Editing a minibinder against a Paenibacillus thioredoxin

The target is a thiol reductase thioredoxin from Paenibacillus: MKSLNSVEQVREEIQSKRLQLLLLKMHNCSVCEAVQPQTARLLEDYPQIAGAYIYVEDAPELASEYLIFTSPVLILFYEGKEVYRAARFIRFAELEQQLEGYASLLES

The starting design is a helical minibinder of 78 residues: QSRLERIIDGFLSMGEMLGSEEAIEIAKRLRRLYDAGNTDIEAYAKLFNEFIEAVKDDPEIALSAEVKKRRFLRLLAQ

In silico complex, binder last:
Amino acid sequence: MKSLNSVEQVREEIQSKRLQLLLLKMHNCSVCEAVQPQTARLLEDYPQIAGAYIYVEDAPELASEYLIFTSPVLILFYEGKEVYRAARFIRFAELEQQLEGYASLLES
Amino acid sequence: QSRLERIIDGFLSMGEMLGSEEAIEIAKRLRRLYDAGNTDIEAYAKLFNEFIEAVKDDPEIALSAEVKKRRFLRLLAQ
Repeated sequence: MKSLNSVEQVREEIQSKRLQLLLLKMHNCSVCEAVQPQTARLLEDYPQIAGAYIYVEDAPELASEYLIFTSPVLILFYEGKEVYRAARFIRFAELEQQLEGYASLLES
Repeated sequence: QSRLERIIDGFLSMGEMLGSEEAIEIAKRLRRLYDAGNTDIEAYAKLFNEFIEAVKDDPEIALSAEVKKRRFLRLLAQ
């Protein structure tokens, strides 16, 4: 997954990609460290979906802009718009369903 | 390991995680079709549906199996 370190990089990534999955994580977050490799593994099956992560501490404006109250948070953006999110206890079967649905739209 | 093969291995893993001998056996049939180079979409769909029925009492695994079925059939048809 691509590492981002500013709110400007996050905004550029969201706007430049047709389909973007963003992981918002924090330092000292064991759940975040378990979620990230599972997310990366899932994205190996979806090369059309851009994957990126950011530490919220590096871009604190994101917390208010995207209403981040916990970590981790996964947000799926389609053509620059948030279409799905999962927070803290990620249900990977539901995430998988969302990724498949949107990936199929890109191929239609 | 190809994307199609990873999906097939995922079905075996799901059957093993549940401890379901029925689901494991269906996953082994899927693996055999794949190892034989079979490209018959309907043959795969039938086995995927049998697997989903076999695991229907676990909604999380049933959902993952539905998604993996759709992904496999989409990739195979390309």

The target site is mostly helical and strongly acidic. One side runs from Arg41 to Gln48 and includes Glu44, Asp45, Tyr46 and Pro47. The other runs from Arg91 to Glu107 and includes Ala93, Glu94, Glu96 and Glu100. All structures and binding outcomes here are computed, not measured.

The starting binder meets this surface mainly through helix 4, with Arg6 reaching over from helix 1. Each trial edits the best design so far, called the reference, and is compared with it.

Trial 1 makes R6W/S64K/R70K, and predicted binding is greatly reduced. In the reference, binder Arg6 forms a salt bridge with target Asp45 and a hydrogen bond to the backbone of Glu44, while binder Ser64 hydrogen-bonds to target Glu96. Tryptophan cannot replace the charge pairing, which may contribute, but the variant has no reliable placement from which to read new contacts.

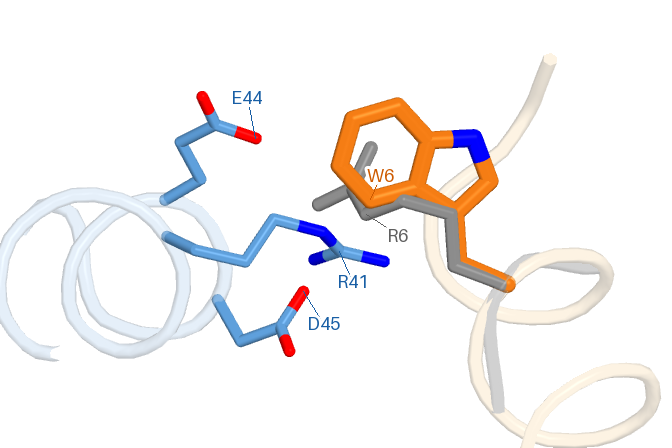
R6W on the reference pose near target Arg41, Glu44 and Asp45, with the old side chain gray, the new one orange and target residues blue. The close-ups each come from a single predicted structure, whose polar contacts are dashed; a bond that most other predictions lack is treated as absent in the text.

Trial 2, R70H/R71K/R74K, comes out far behind in the prediction. Binder Arg71 normally pairs with target Asp45 and Glu96 and hydrogen-bonds to Tyr46, while binder Arg74 pairs with target Glu100 and Glu107. The variant finds no convincing fit. Lysine keeps the charge but lacks arginine's broad, flat hydrogen-bonding group, so charge alone may be insufficient.

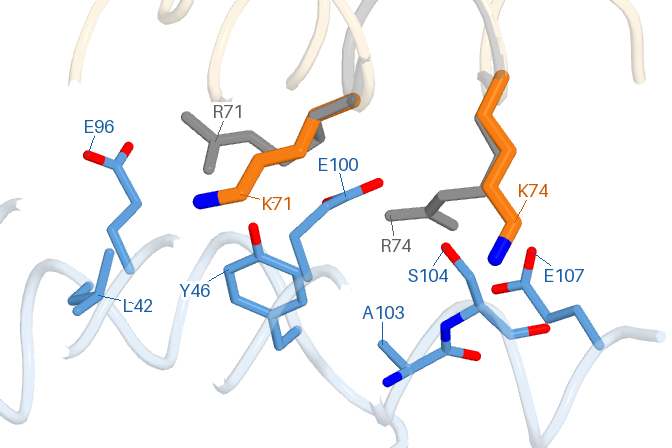
R71K and R74K on the reference pose, with target Tyr46, Glu96, Glu100 and Glu107.

Trial 3 introduces E60D/L63F/R70K and gives a large predicted loss. Binder Leu63 rests against target Ala93 and Glu94 in the reference, whereas the other edited residues only graze the surface. A rigid phenyl ring may fit poorly in leucine's place, though the variant's position is too uncertain to confirm that.

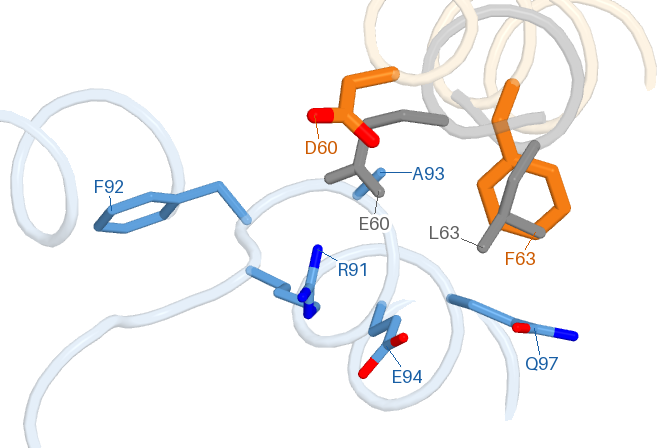
L63F and E60D, with target Arg91, Phe92, Ala93 and Glu94.

Trial 4, R3F/L63V/R70P, ranks far worse and yields no dependable complex. Valine may fall short of the target Ala93 and Glu94 that leucine reaches. Binder position 70 makes little contact, but proline there removes a backbone hydrogen-bond donor and could distort helix 4.

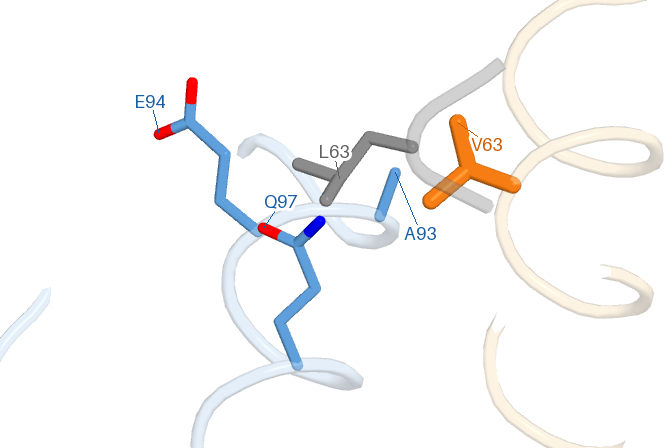
L63V, with target Ala93, Glu94 and Gln97.

In trial 5, L63S/R70Y/Q78K is predicted to weaken binding sharply. Serine gives up the nonpolar bulk of binder Leu63, and lysine replaces binder Gln78, which hydrogen-bonds to target Glu107 from the chain's end. Either could help explain why the binder no longer settles in a clear position.

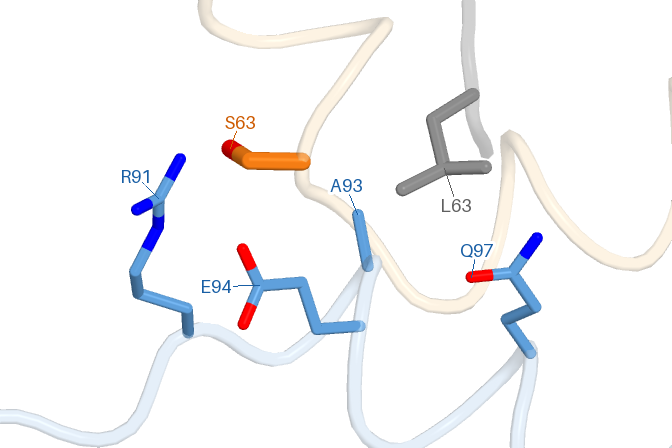
L63S on the reference pose, with target Ala93, Glu94 and Gln97.

Trial 6 makes R3Q alone, and predicted binding is essentially unchanged. Binder Arg3, on helix 1, only brushes target Pro47, and glutamine similarly brushes Pro47 and Asp45. The charge here seems dispensable. The starting design remains the reference.

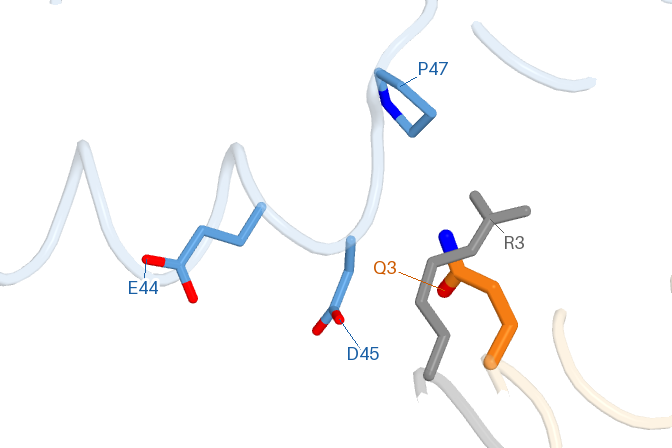
R3Q, with target Glu44, Asp45 and Pro47.

Trial 7 makes G10R, and predicted binding is improved. Binder Gly10, on helix 1, has no lasting contact, but arginine reaches target Asp45 and forms a salt bridge. That attraction apparently outweighs the nearby positive charge of target Arg41, and replacing glycine may also steady the helix. G10R is carried forward.

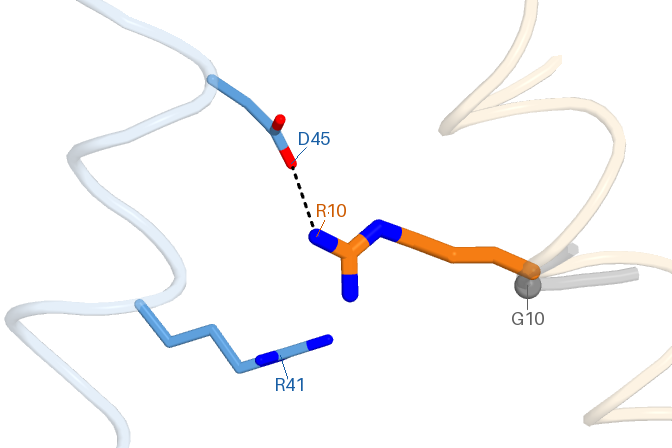
G10R, with target Arg41 and Asp45.

Trial 8, V67I/K68M/R71E, brings a large predicted loss. Methionine cannot keep the salt bridge from binder Lys68 to target Glu96, and binder Glu71 would place a negative charge among target Asp45, Glu96 and Glu100. Lost attraction and added repulsion plausibly explain the lack of a credible complex.

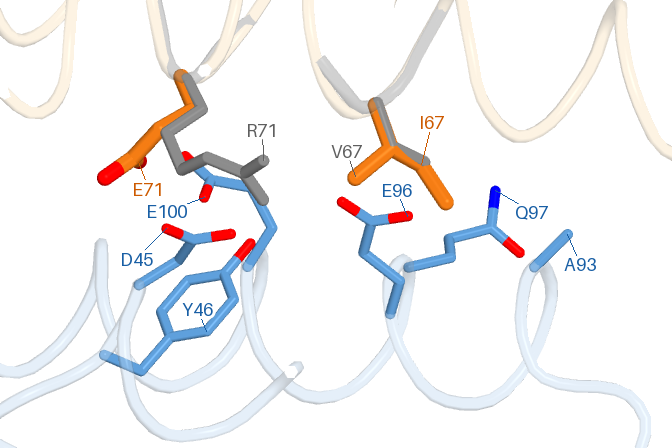
V67I and R71E on the reference pose, with target Asp45, Tyr46, Glu96 and Glu100.

With R6K/R10Q/R71E, trial 9 ranks far worse. All the replaced binder arginines form salt bridges with target Asp45 in the reference. Only position 6 stays positive, so the acidic patch is probably much less well matched, and no trustworthy pose emerges.

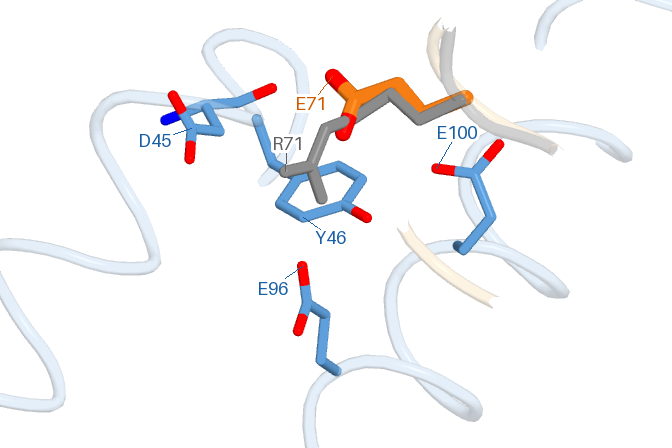
R71E on the reference pose, with target Asp45, Tyr46, Glu96 and Glu100.

Trial 10, S13E/I41A/R70K, comes out ahead in the prediction. Binder Ser13 has no stable partner, whereas Glu13 forms a salt bridge with target Arg41, against which binder Arg10 now also rests. Binder position 41, on helix 3, stays out of contact, and Lys70 only skims target Glu100. The new charge pair is a plausible cause, though it is not tested alone. All three edits enter the reference, and their success suggests that R70K was not the main problem in trials 1 and 3.

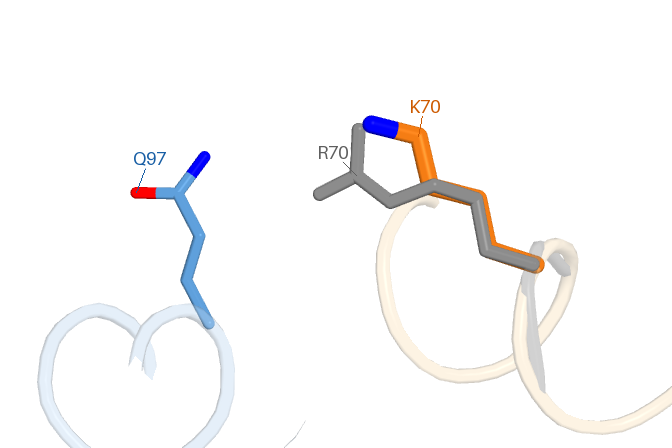
R70K, with target Gln97.

Trial 11 makes R3Y/E13Y/R71Y, and predicted binding is reduced. Binder Tyr3 extends its contact from target Pro47 to Gln48 and Glu107, but binder Tyr13 only grazes target Arg41. Binder Tyr71 still lies against target Tyr46 and Glu100 and hydrogen-bonds to Gln48, yet loses arginine's salt bridges. Binder Arg6 also loses its bridge to target Asp45. Aromatic packing seems not to repay the lost charge pairs.

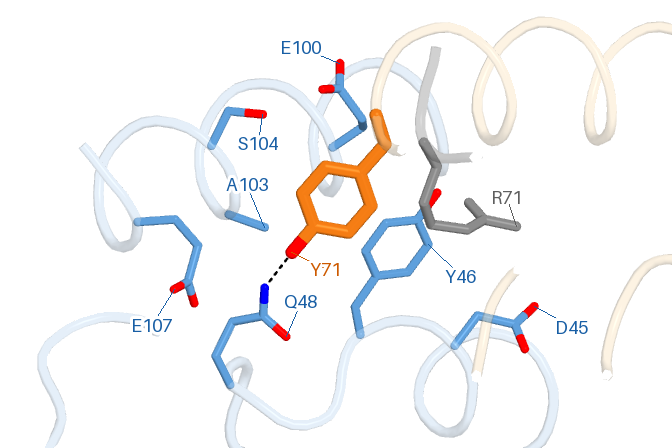
R71Y, with target Asp45, Tyr46, Gln48 and Glu100.

Trial 12, S64Y/R71A/Q78H, is predicted to weaken binding greatly. Alanine is too short to span the site as binder Arg71 does, and the other edits replace the hydrogen-bond partners of target Glu96 and Glu107. The variant cannot be placed reliably, and the separate effects remain unknown.

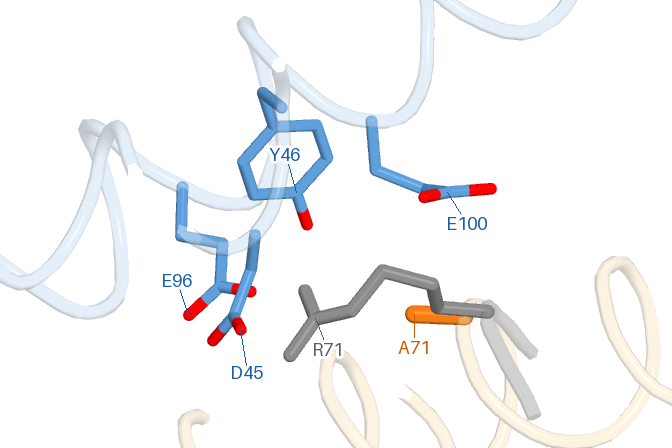
R71A, with target Asp45, Tyr46, Glu96 and Glu100.

Trial 13, the single edit E21K, ranks worse. Binder position 21, on helix 2, has no persistent target contact before or after. Elsewhere, binder Ser64 loses its hydrogen bond to target Glu96, and binder Arg71 trades its salt bridge with target Asp45 for one with Glu100 and a hydrogen bond to the Asp45 backbone. The contacts do not explain how the edit causes this, but extra positive charge is evidently not always favored.

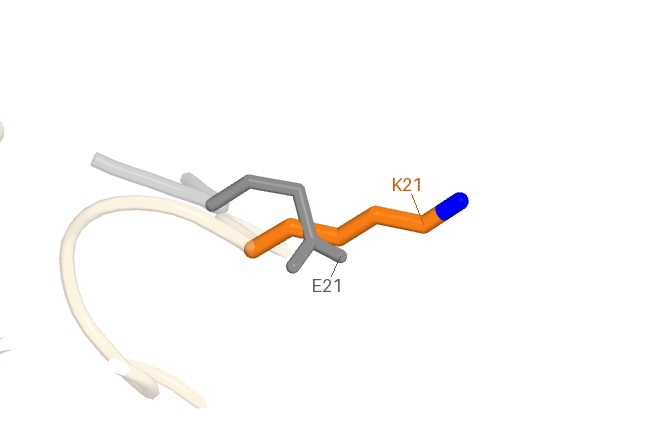
E21K, with no target residue close enough to draw.

Trial 14 introduces R6P/K70T/R74P and falls far behind in the prediction. The edits remove the salt bridges from binder Arg6 to target Asp45 and from binder Arg74 to target Glu100 and Glu107. Prolines may also disrupt helices 1 and 4, consistent with the absence of a well-defined complex.

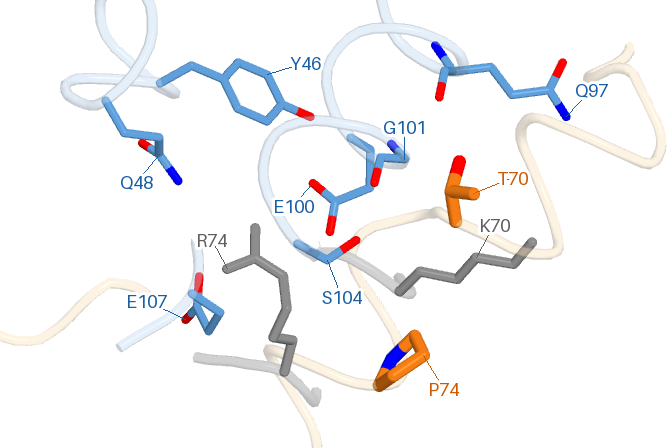
R74P and K70T on the reference pose, with target Gln97, Glu100, Ser104 and Glu107.

In trial 15, E60N/L63F/R71E gives a large predicted loss. Binder Glu60 lies at the fringe, near target Arg91, Phe92 and Ala93, while Leu63 and Arg71 make closer contacts. The variant's placement is unresolved, as with each earlier R71E design, so charge reversal is again a likely contributor.

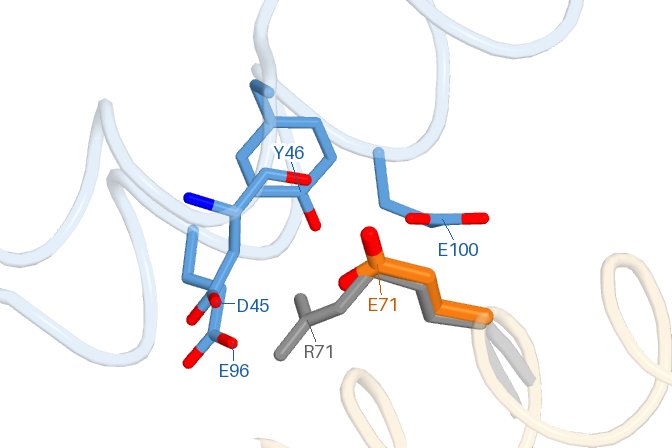
R71E on the reference pose, with target Asp45, Tyr46, Glu96 and Glu100.

Trial 16, R10I/E60R/R71Y, ranks far worse. Binder Arg10 pairs with target Glu44 and Asp45 in this reference, which isoleucine cannot do. R71Y still allowed a defined complex in trial 11, but none appears here, perhaps because Arg10 is lost too or because binder Arg60 would sit near target Arg91.

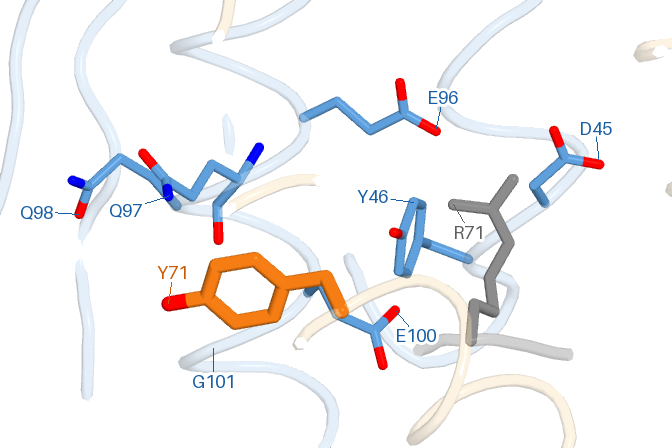
R71Y on the reference pose, with target Asp45, Tyr46, Glu96 and Glu100.

Trial 17 makes R6K/S20N/K68M, and predicted binding is greatly reduced. The binder moves to a different pose, giving up the salt bridges from its Arg6 and Lys68 to target Asp45 and Glu96. Binder Met68 instead lies against target Leu67 and Phe69, and binder Lys6 grazes that same leucine. The original charge pairs may help set the binder's orientation.

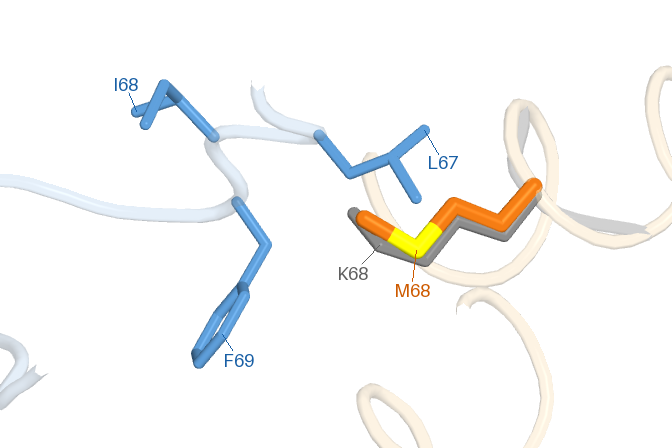
K68M, with the reference binder laid onto the variant's pose beside target Leu67, Ile68 and Phe69.

Trial 18, R3Q/S20N/V67T, gives a predicted gain and becomes the reference. Binder Gln3 keeps the contact with target Pro47, and binder Asn20, in a loop, has no steady partner. Binder Thr67 stays against target Glu96 and Glu100 but leaves Gln97. Meanwhile, binder Arg6 swaps its backbone hydrogen bond with target Glu44 for a salt bridge, and binder Arg71 makes the opposite swap at target Asp45. Threonine is shaped like valine but more polar, which may suit its acidic neighbors, though the gain cannot be assigned to one edit.

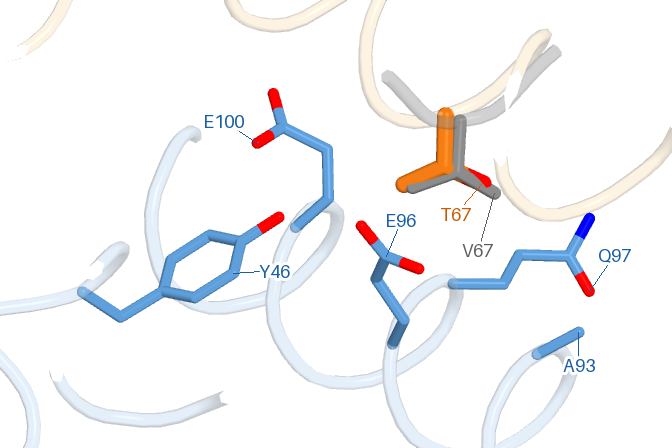
V67T, with target Glu96, Gln97 and Glu100.

The best design overall comes from trial 18, carries R3Q/G10R/S13E/S20N/I41A/V67T/R70K, and ranks far better than the start, with a confidently predicted interface: QSQLERIIDRFLEMGEMLGNEEAIEIAKRLRRLYDAGNTDAEAYAKLFNEFIEAVKDDPEIALSAETKKKRFLRLLAQ

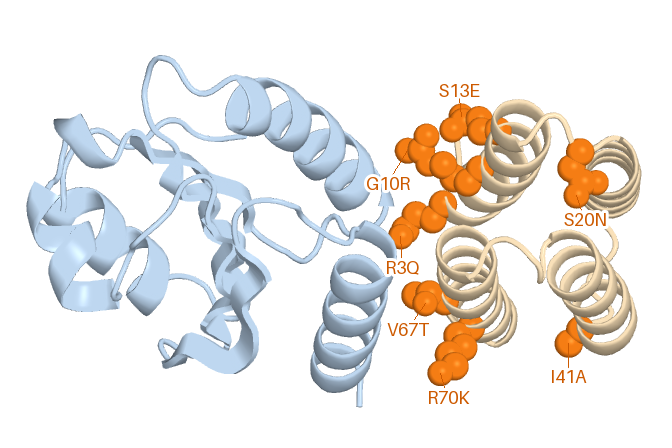
The final complex, with the target pale blue, the binder pale orange and side chains that differ from the start as orange spheres.

Against this target, the predictions favor long, positive side chains placed directly opposite its acids. On binder helix 1, that means arginines at 6 and 10 for target Glu44 and Asp45, with G10R the only gain isolated by a single edit. Glutamate at binder position 13 complements target Arg41, while position 3 accepts arginine or glutamine beside target Pro47.

On binder helix 4, the favored arrangement has Arg71 against target Asp45, Tyr46 and Glu100, Lys68 paired with target Glu96, and Arg74 paired with target Glu100 and Glu107. Around them, binder Leu63 supplies nonpolar packing, a compact threonine or valine fills position 67, and Ser64 and the terminal Gln78 offer hydrogen bonds.

The predictions disfavor prolines in the contact helices, an acid at binder position 71, and trading charge pairs for aromatic bulk. Every variant that replaces binder Arg6, Leu63, Lys68, Arg71 or Arg74 ranks worse, although always alongside other edits. Added positive charge is favored where it reaches an acidic partner, as at position 10, and not at position 21, where it finds none.